Q: The target is a PqqD family protein from Streptomyces: MPAEVHGRAVPRHGLEVRIRSSEGAILLARYDQAYELPEVAAFIWRRIDGTDRVEDIARAVAERYGIDAGTALTDTAEMLAWLLDEELIRLGD

The starting nanobody is: QVQLVESGGGMVQPGGSLRLSCAASGFTSPSYRMSWVRRAPGKGPEWVSTIFNPFGIINYADSVKGRFTISRDNAKNTLYLQMNSLKPEDTALYYCAARERGETGDHWGQGTQVTVSS

Computed backbone of the complex, before any changes:
Amino acid sequence: MPAEVHGRAVPRHGLEVRIRSSEGAILLARYDQAYELPEVAAFIWRRIDGTDRVEDIARAVAERYGIDAGTALTDTAEMLAWLLDEELIRLGD
Amino acid sequence: QVQLVESGGGMVQPGGSLRLSCAASGFTSPSYRMSWVRRAPGKGPEWVSTIFNPFGIINYADSVKGRFTISRDNAKNTLYLQMNSLKPEDTALYYCAARERGETGDHWGQGTQVTVSS
Repeated sequence: MPAEVHGRAVPRHGLEVRIRSSEGAILLARYDQAYELPEVAAFIWRRIDGTDRVEDIARAVAERYGIDAGTALTDTAEMLAWLLDEELIRLGD
Repeated sequence: QVQLVESGGGMVQPGGSLRLSCAASGFTSPSYRMSWVRRAPGKGPEWVSTIFNPFGIINYADSVKGRFTISRDNAKNTLYLQMNSLKPEDTALYYCAARERGETGDHWGQGTQVTVSS
């Protein structure tokens, strides 16, 4: 079963993730893999600080981009679930 | 049922360009990934690139970085692979693959042949 990412979860950047920023985009590197994060994904990534809950990040997405709050929460949680599967993030302790 | 149909393959000289397409249908969720995987003659499958929905996070193999660009047209539900600066080593059958989160395996297309030769 895929990992669950609930609104109350607190994401943190994964171990061994190298980060490079350029022109509003983010490039993540882990081992021999690289990930390009476009604008909205980059915005979410920057707000992953080990403090904000997923629901707080999603609220910021909704406000920043004028997106329905329920949609922003669902989409943010799904993105973070993929990042968790790729070991680019961890859920907090 | 997810269905995938690739097109756009062909013959091209070294240094040339091609754009592959993968028409997709049948997704039940906005949370899915789509990938390009290639199989060169006499070799096993080699992953090329993935794009993750909904926010379009992209991942590339080292061998194609800077030369290939994956993209998707949400309105047409079509995945693309723009291949520039093609080399003979890029000769392969290129497959489109897709998986919704929660599935245990990928759906695959039939593949489209790319041949890079003088």

All structures and effects on binding described here are computed, not measured.

Rate the binder's Ser31Trp/Phe55Ile, numbered sequentially along the chain, as positive, negative, or null for affinity.

A: Negative, most likely. Originally, Ser31 in CDR1 hydrogen-bonds to target Glu78 and Trp82, while Phe55 in CDR2 rests against target Val40, Ile44, Asp75 and Met79. The mutant cannot be placed reliably. Tryptophan may crowd a small polar site, or isoleucine may underfill a largely hydrophobic one.

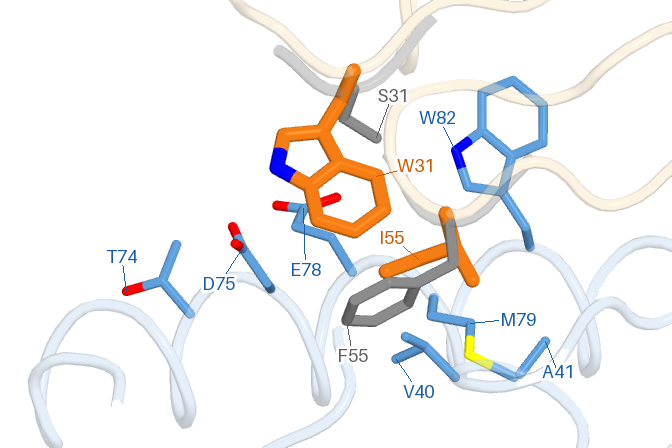
Ser31Trp/Phe55Ile, with old side chains in gray, new ones in orange, and target residues including Val40, Glu78, Met79 and Trp82 in blue. These views use one predicted model apiece and draw its polar contacts as dashes; the description keeps to bonds found in a majority of the models.

Q: What does Ser31Ala/Gly56Tyr do to binding?

A: It greatly weakens predicted binding and leaves the pose uncertain. Alanine lacks the hydroxyl that Ser31 offers target Glu78 and Trp82. Binder Gly56 grazes target Glu36 and Pro38, where a tyrosine ring may not fit.

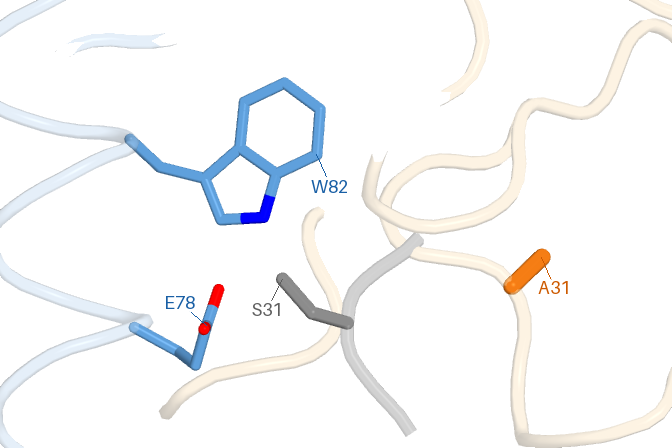
Ser31Ala, overlaid on the earlier design's pose, with target Glu78 and Trp82.

Q: Tell me whether the Phe52Thr/Ile58Leu/Glu103Ser mutant gains or loses affinity for the target.

A: It gains predicted affinity and becomes the running best. In CDR2, Leu58 keeps the backbone hydrogen bond to target Glu36 and adds packing against Glu36 and Pro38, perhaps because leucine branches farther from the backbone. Binder Thr52 retains phenylalanine's contact with target Trp82 but not Glu86, while CDR3 position 103 makes no lasting contact either way. No substitution can be credited alone.

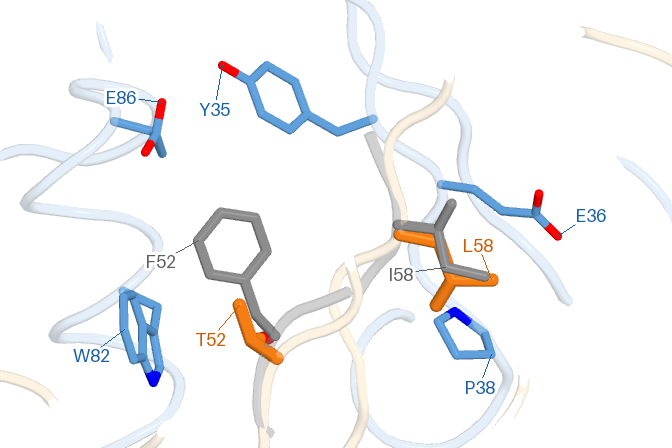
Phe52Thr and Ile58Leu with target Tyr35, Glu36, Pro38, Trp82 and Glu86.

Q: Is Arg33His positive, negative, or null for affinity?

A: Strongly negative, most likely. Arg33 in CDR1 lies against target Trp82, which the shorter histidine hardly reaches. Binder Ser31 and Asn53 also lose their hydrogen bonds to that tryptophan, suggesting that arginine helps seat both loops around it.

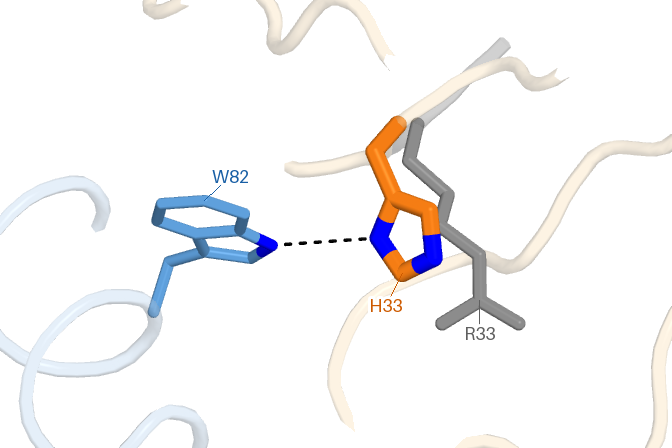
Arg33His beside target Trp82.

Q: What does Thr104Ser do to binding?

A: Nothing notable; predicted binding holds steady. Neither residue at this CDR3 position engages the target consistently, and the running best keeps threonine.

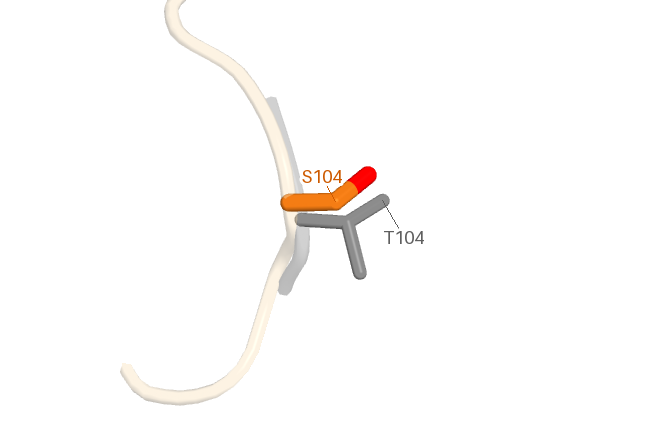
Thr104Ser, with no target residue close enough to draw.

Q: Does the Pro30Ser mutant gain or lose affinity?

A: It gains affinity in the prediction and is carried forward. Neither residue at this CDR1 position has a stable target contact, so the contacts do not explain the gain.

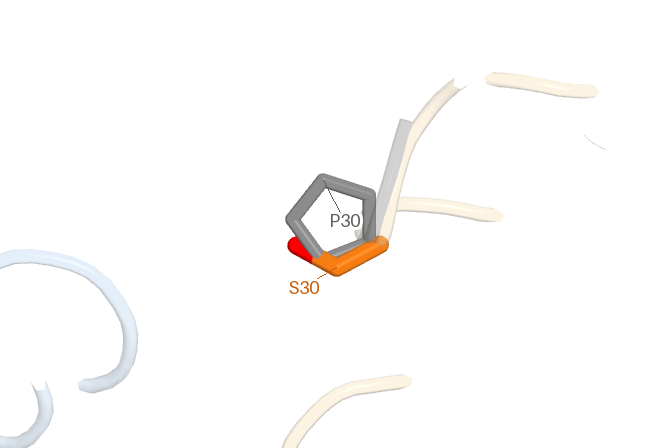
Pro30Ser, with no target residue in drawing range.

Q: With Ser30 in the binder, rate Arg33His for affinity.

A: Strongly negative again, most likely. Histidine only brushes target Trp82, and the hydrogen bonds from binder Ser31 and Asn53 to that residue vanish as before. Arginine's long chain and flat guanidinium group seem better suited to covering the indole ring.

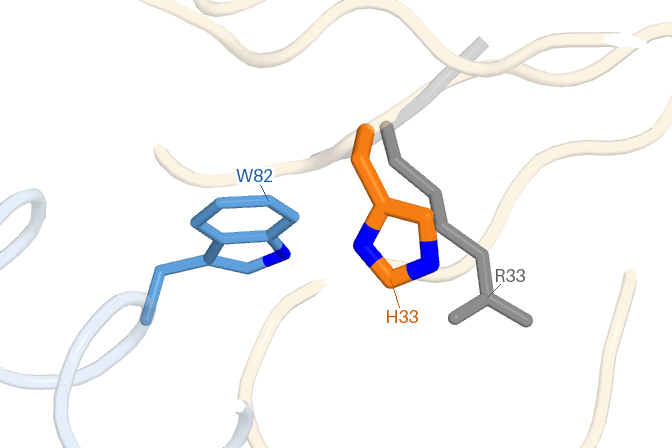
Arg33His and the target's Trp82.

Q: What does Ser31Asn/Asp106Tyr do to binding?

A: It is predicted to weaken binding sharply. Binder Asn31 still hydrogen-bonds to target Trp82 but loses serine's bond to Glu78, and binder Leu58 slips off target Pro38. New contacts, including a salt bridge from binder Arg33 to target Glu86, evidently do not compensate. CDR3 position 106 has no regular contact before or after, though it could matter indirectly.

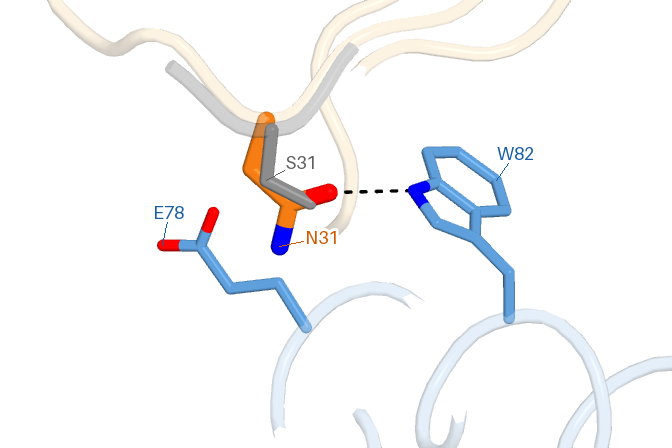
Ser31Asn with target Glu78 and Trp82.

Q: Tell me whether Ile57Asp/Leu58Lys gains or loses affinity.

A: It loses a great deal of predicted affinity, and no dependable pose emerges. Binder Ile57 normally nestles among target Tyr35, Leu37, Met79, Trp82 and Leu83, where burying a charged aspartate is probably costly. Lysine might also disturb Leu58's packing against target Glu36 and Pro38.

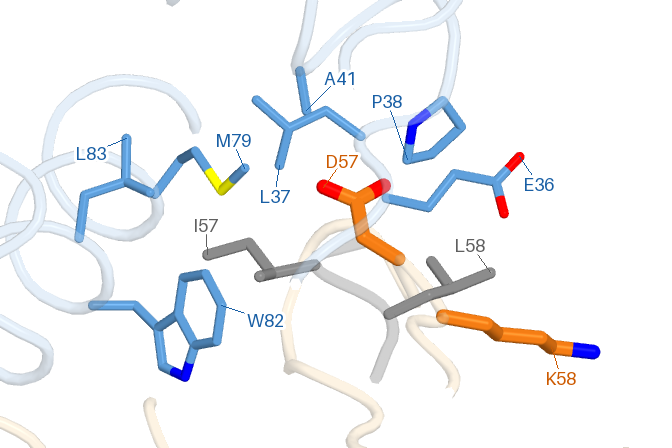
Ile57Asp/Leu58Lys with target residues including Glu36, Leu37, Pro38, Met79 and Leu83.

Q: Rate Gly56Val as positive, negative, or null.

A: Very negative, most likely. This CDR2 glycine skims target Glu36, Leu37, Pro38 and Ala41. The mutant's placement is uncertain, but there may be no room for a side chain, or the loop may need backbone angles that favor glycine.

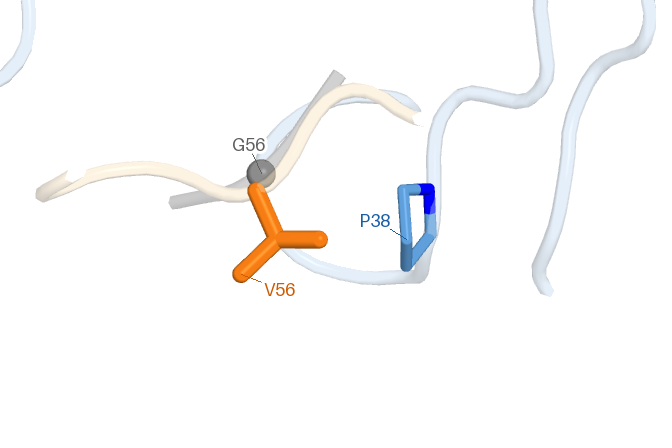
Gly56Val next to target Pro38.

Q: How does Asn59Pro affect binding?

A: It weakens modelled binding severely, with no trustworthy pose. Binder Asn59 hydrogen-bonds to target Gln33 and leans on Tyr35. Proline removes the side-chain amide and constrains the backbone, possibly upsetting the neighboring bond between binder Leu58 and target Glu36.

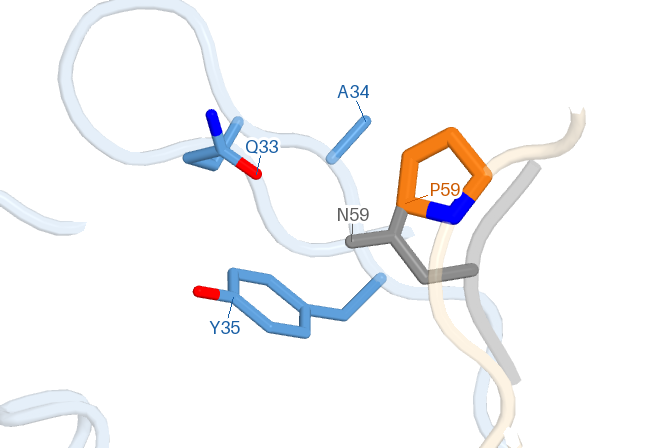
Asn59Pro with target Gln33, Ala34 and Tyr35.

Q: Does Leu58Tyr gain or lose affinity?

A: It is expected to lose heavily. Binder Leu58 pairs its backbone with the target strand at Glu36 and touches Pro38. A large, rigid ring may prevent that close approach, though the mutant yields no reliable structure to confirm this.

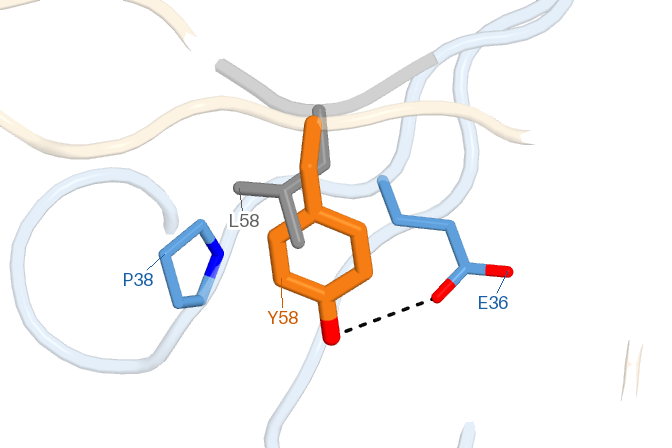
Leu58Tyr beside target Glu36 and Pro38.

Q: Rate Pro54Phe/Asn59Trp for affinity.

A: Strongly negative, most likely. Binder Phe54 touches target Asp75 and Glu78, as proline does, while binder Trp59 keeps the contact with target Tyr35 but loses the hydrogen bond to Gln33. The backbone bond from binder Asn53 to target Trp82 also disappears. Added bulk or the loss of proline's rigidity may shift CDR2.

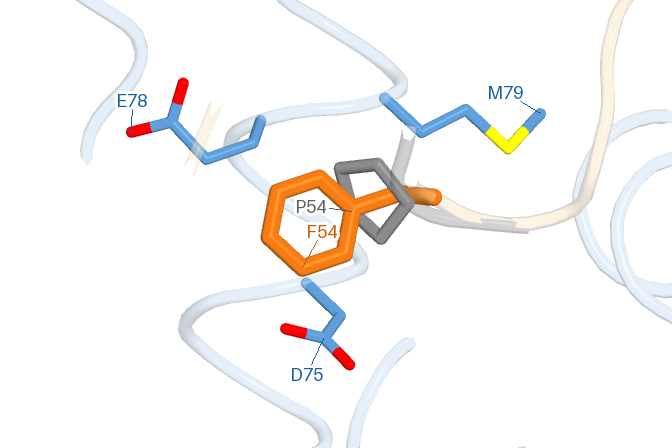
Pro54Phe with target Asp75, Glu78 and Met79.

Q: What does Asn53Leu do to binding?

A: It greatly weakens computed binding. The backbone hydrogen bond to target Trp82 survives, but binder Pro54 loses contact with target Glu78, and binder Ile57 loses target Trp82 and Leu83 while gaining Ala41. The cost therefore looks indirect, arising from how CDR2 sits.

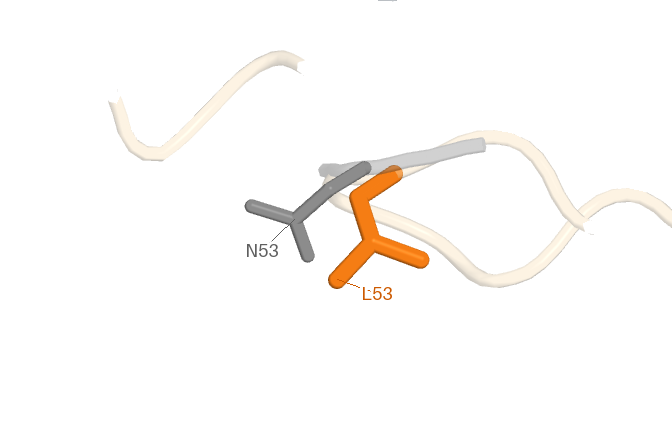
Asn53Leu, with no target residue near enough to show.

Q: Tell me whether the Tyr32Gln/Ile57Leu mutant gains or loses affinity.

A: It gains predicted affinity, and both substitutions join the running best. Binder Leu57 keeps contact with target Tyr35, Trp82 and Leu83, trading Leu37 and Met79 for Leu88. Binder Arg33 also gains a salt bridge to target Glu86. CDR1 position 32 only grazes target Trp82 either way, though this pair alone cannot show which substitution helps.

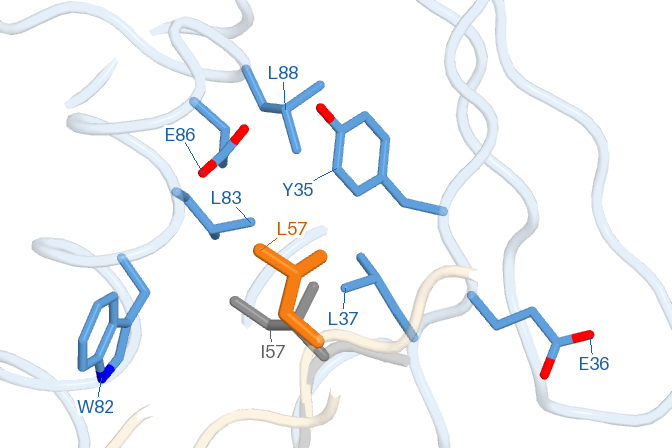
Ile57Leu among target residues including Tyr35, Leu37, Trp82, Leu83 and Leu88.

Q: Is Asn53Tyr/Asn59Met positive, negative, or null?

A: Null, most likely, so neither is kept. Binder Tyr53 preserves the backbone bond to target Trp82, and binder Met59 stays against target Tyr35 without the hydrogen bond to Gln33. Unless the two effects cancel, the Gln33 bond seems dispensable, and size alone does not explain leucine's poor showing at binder position 53.

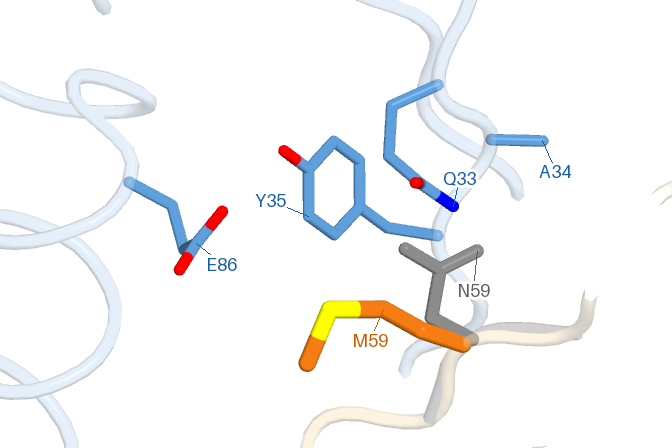
Asn59Met with target Gln33, Ala34, Tyr35 and Glu86.

Q: What does Ser30Pro/Gly56His/Arg99Lys do to binding?

A: It weakens predicted binding substantially. Binder His56 now presses against target Pro38, while binder Phe55 loses target Ala41 and binder Leu57 loses target Trp82, as if histidine props the loop away. The changes at binder positions 30 and 99 remove faint contacts with target Glu78 and Trp82, respectively. Restoring proline also reverses an earlier gain, so the blame may be shared.

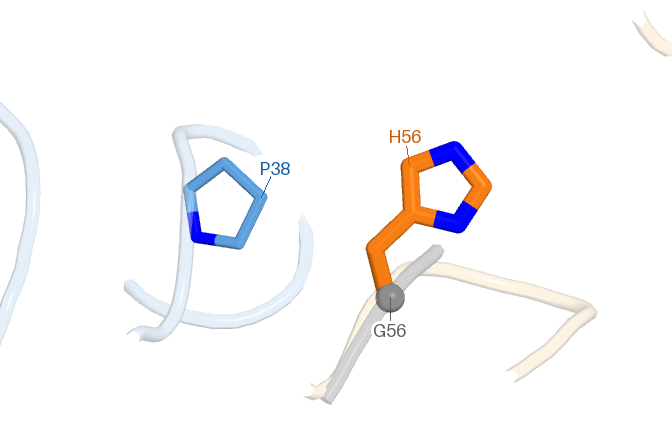
Gly56His beside target Pro38.

Q: Does Leu57Ile gain or lose affinity?

A: It loses affinity in the prediction, so leucine stays. Isoleucine regains target Leu37 and Met79 but gives up Leu88, and the salt bridge from binder Arg33 to target Glu86 disappears. Because binder Gln32 remains, this isolates a benefit of leucine. The two side chains are hydrophobic isomers, so shape is the likely reason.

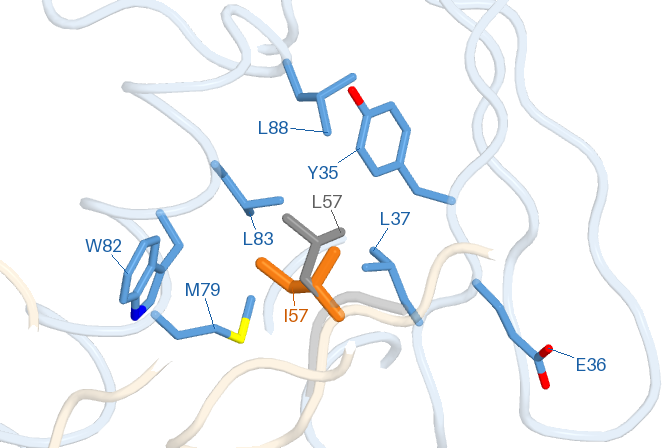
Leu57Ile with target residues including Tyr35, Leu37, Met79, Trp82 and Leu88.

Q: Rate Gly56Tyr/Arg101Trp as positive, negative, or null.

A: Very negative, most likely, with no well-defined complex. Arg101 in CDR3 forms a salt bridge with target Asp85, hydrogen-bonds to the backbone of target Ala3, and lies against Ala81 and Trp82. Tryptophan cannot supply that charge, but losing binder Gly56 could account for the drop by itself.

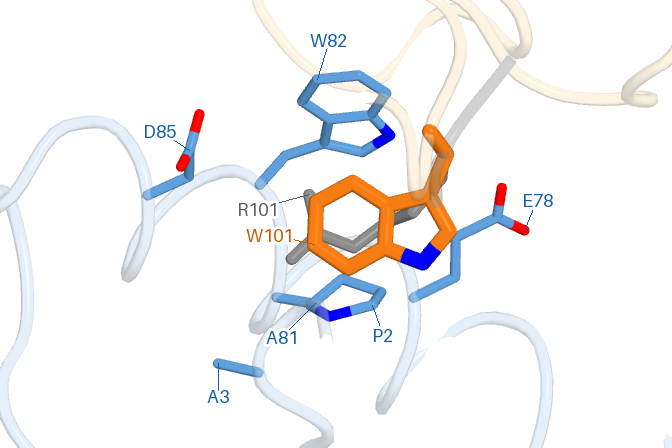
Arg101Trp with target residues including Ala3, Ala81, Trp82 and Asp85.

Q: Which design is best overall?

A: The one carrying Pro30Ser/Tyr32Gln/Phe52Thr/Ile57Leu/Ile58Leu/Glu103Ser. It is predicted to bind far better than the starting nanobody, and its interface is modelled with confidence.

Its sequence is: QVQLVESGGGMVQPGGSLRLSCAASGFTSSSQRMSWVRRAPGKGPEWVSTITNPFGLLNYADSVKGRFTISRDNAKNTLYLQMNSLKPEDTALYYCAARERGSTGDHWGQGTQVTVSS

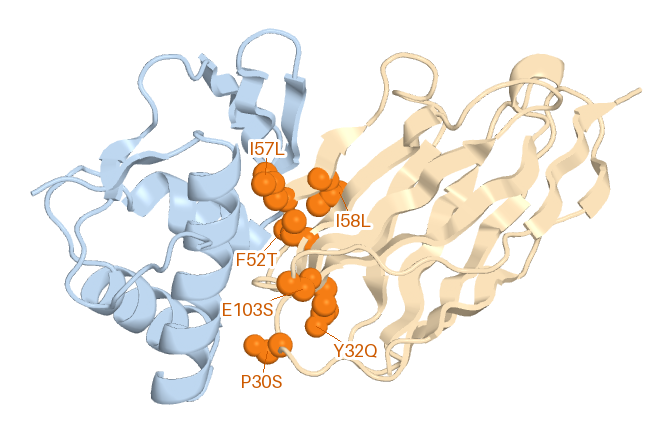
The final complex, with the target in pale blue, the binder in pale orange, and side chains that differ from the start as orange spheres.

Q: What does this target want from a binder?

A: The predictions favor a closely fitted, hydrophobic CDR2. Binder Phe55 covers the helical patch around target Val40, Ile44 and Met79. Leucine suits binder position 57, reaching target Tyr35, Trp82, Leu83 and Leu88, and also position 58, whose backbone pairs with target Glu36. Binder position 56 does best as glycine, while 59 appears to accept asparagine or methionine against target Tyr35.

They also favor surrounding target Trp82 with the binder's small polar Ser31, the backbone of Asn53, and the long side chains of Arg33 and Arg101, which pair with target Glu86 and Asp85. Serine is preferred to proline at binder position 30, despite little direct contact.

Single substitutions in the binder argue against histidine at 33, leucine at 53, valine at 56, tyrosine at 58 and proline at 59. A charge at 57 and replacements for Ser31, Pro54, Phe55 or Arg101 also look unfavorable, though those predictions come only from combined substitutions.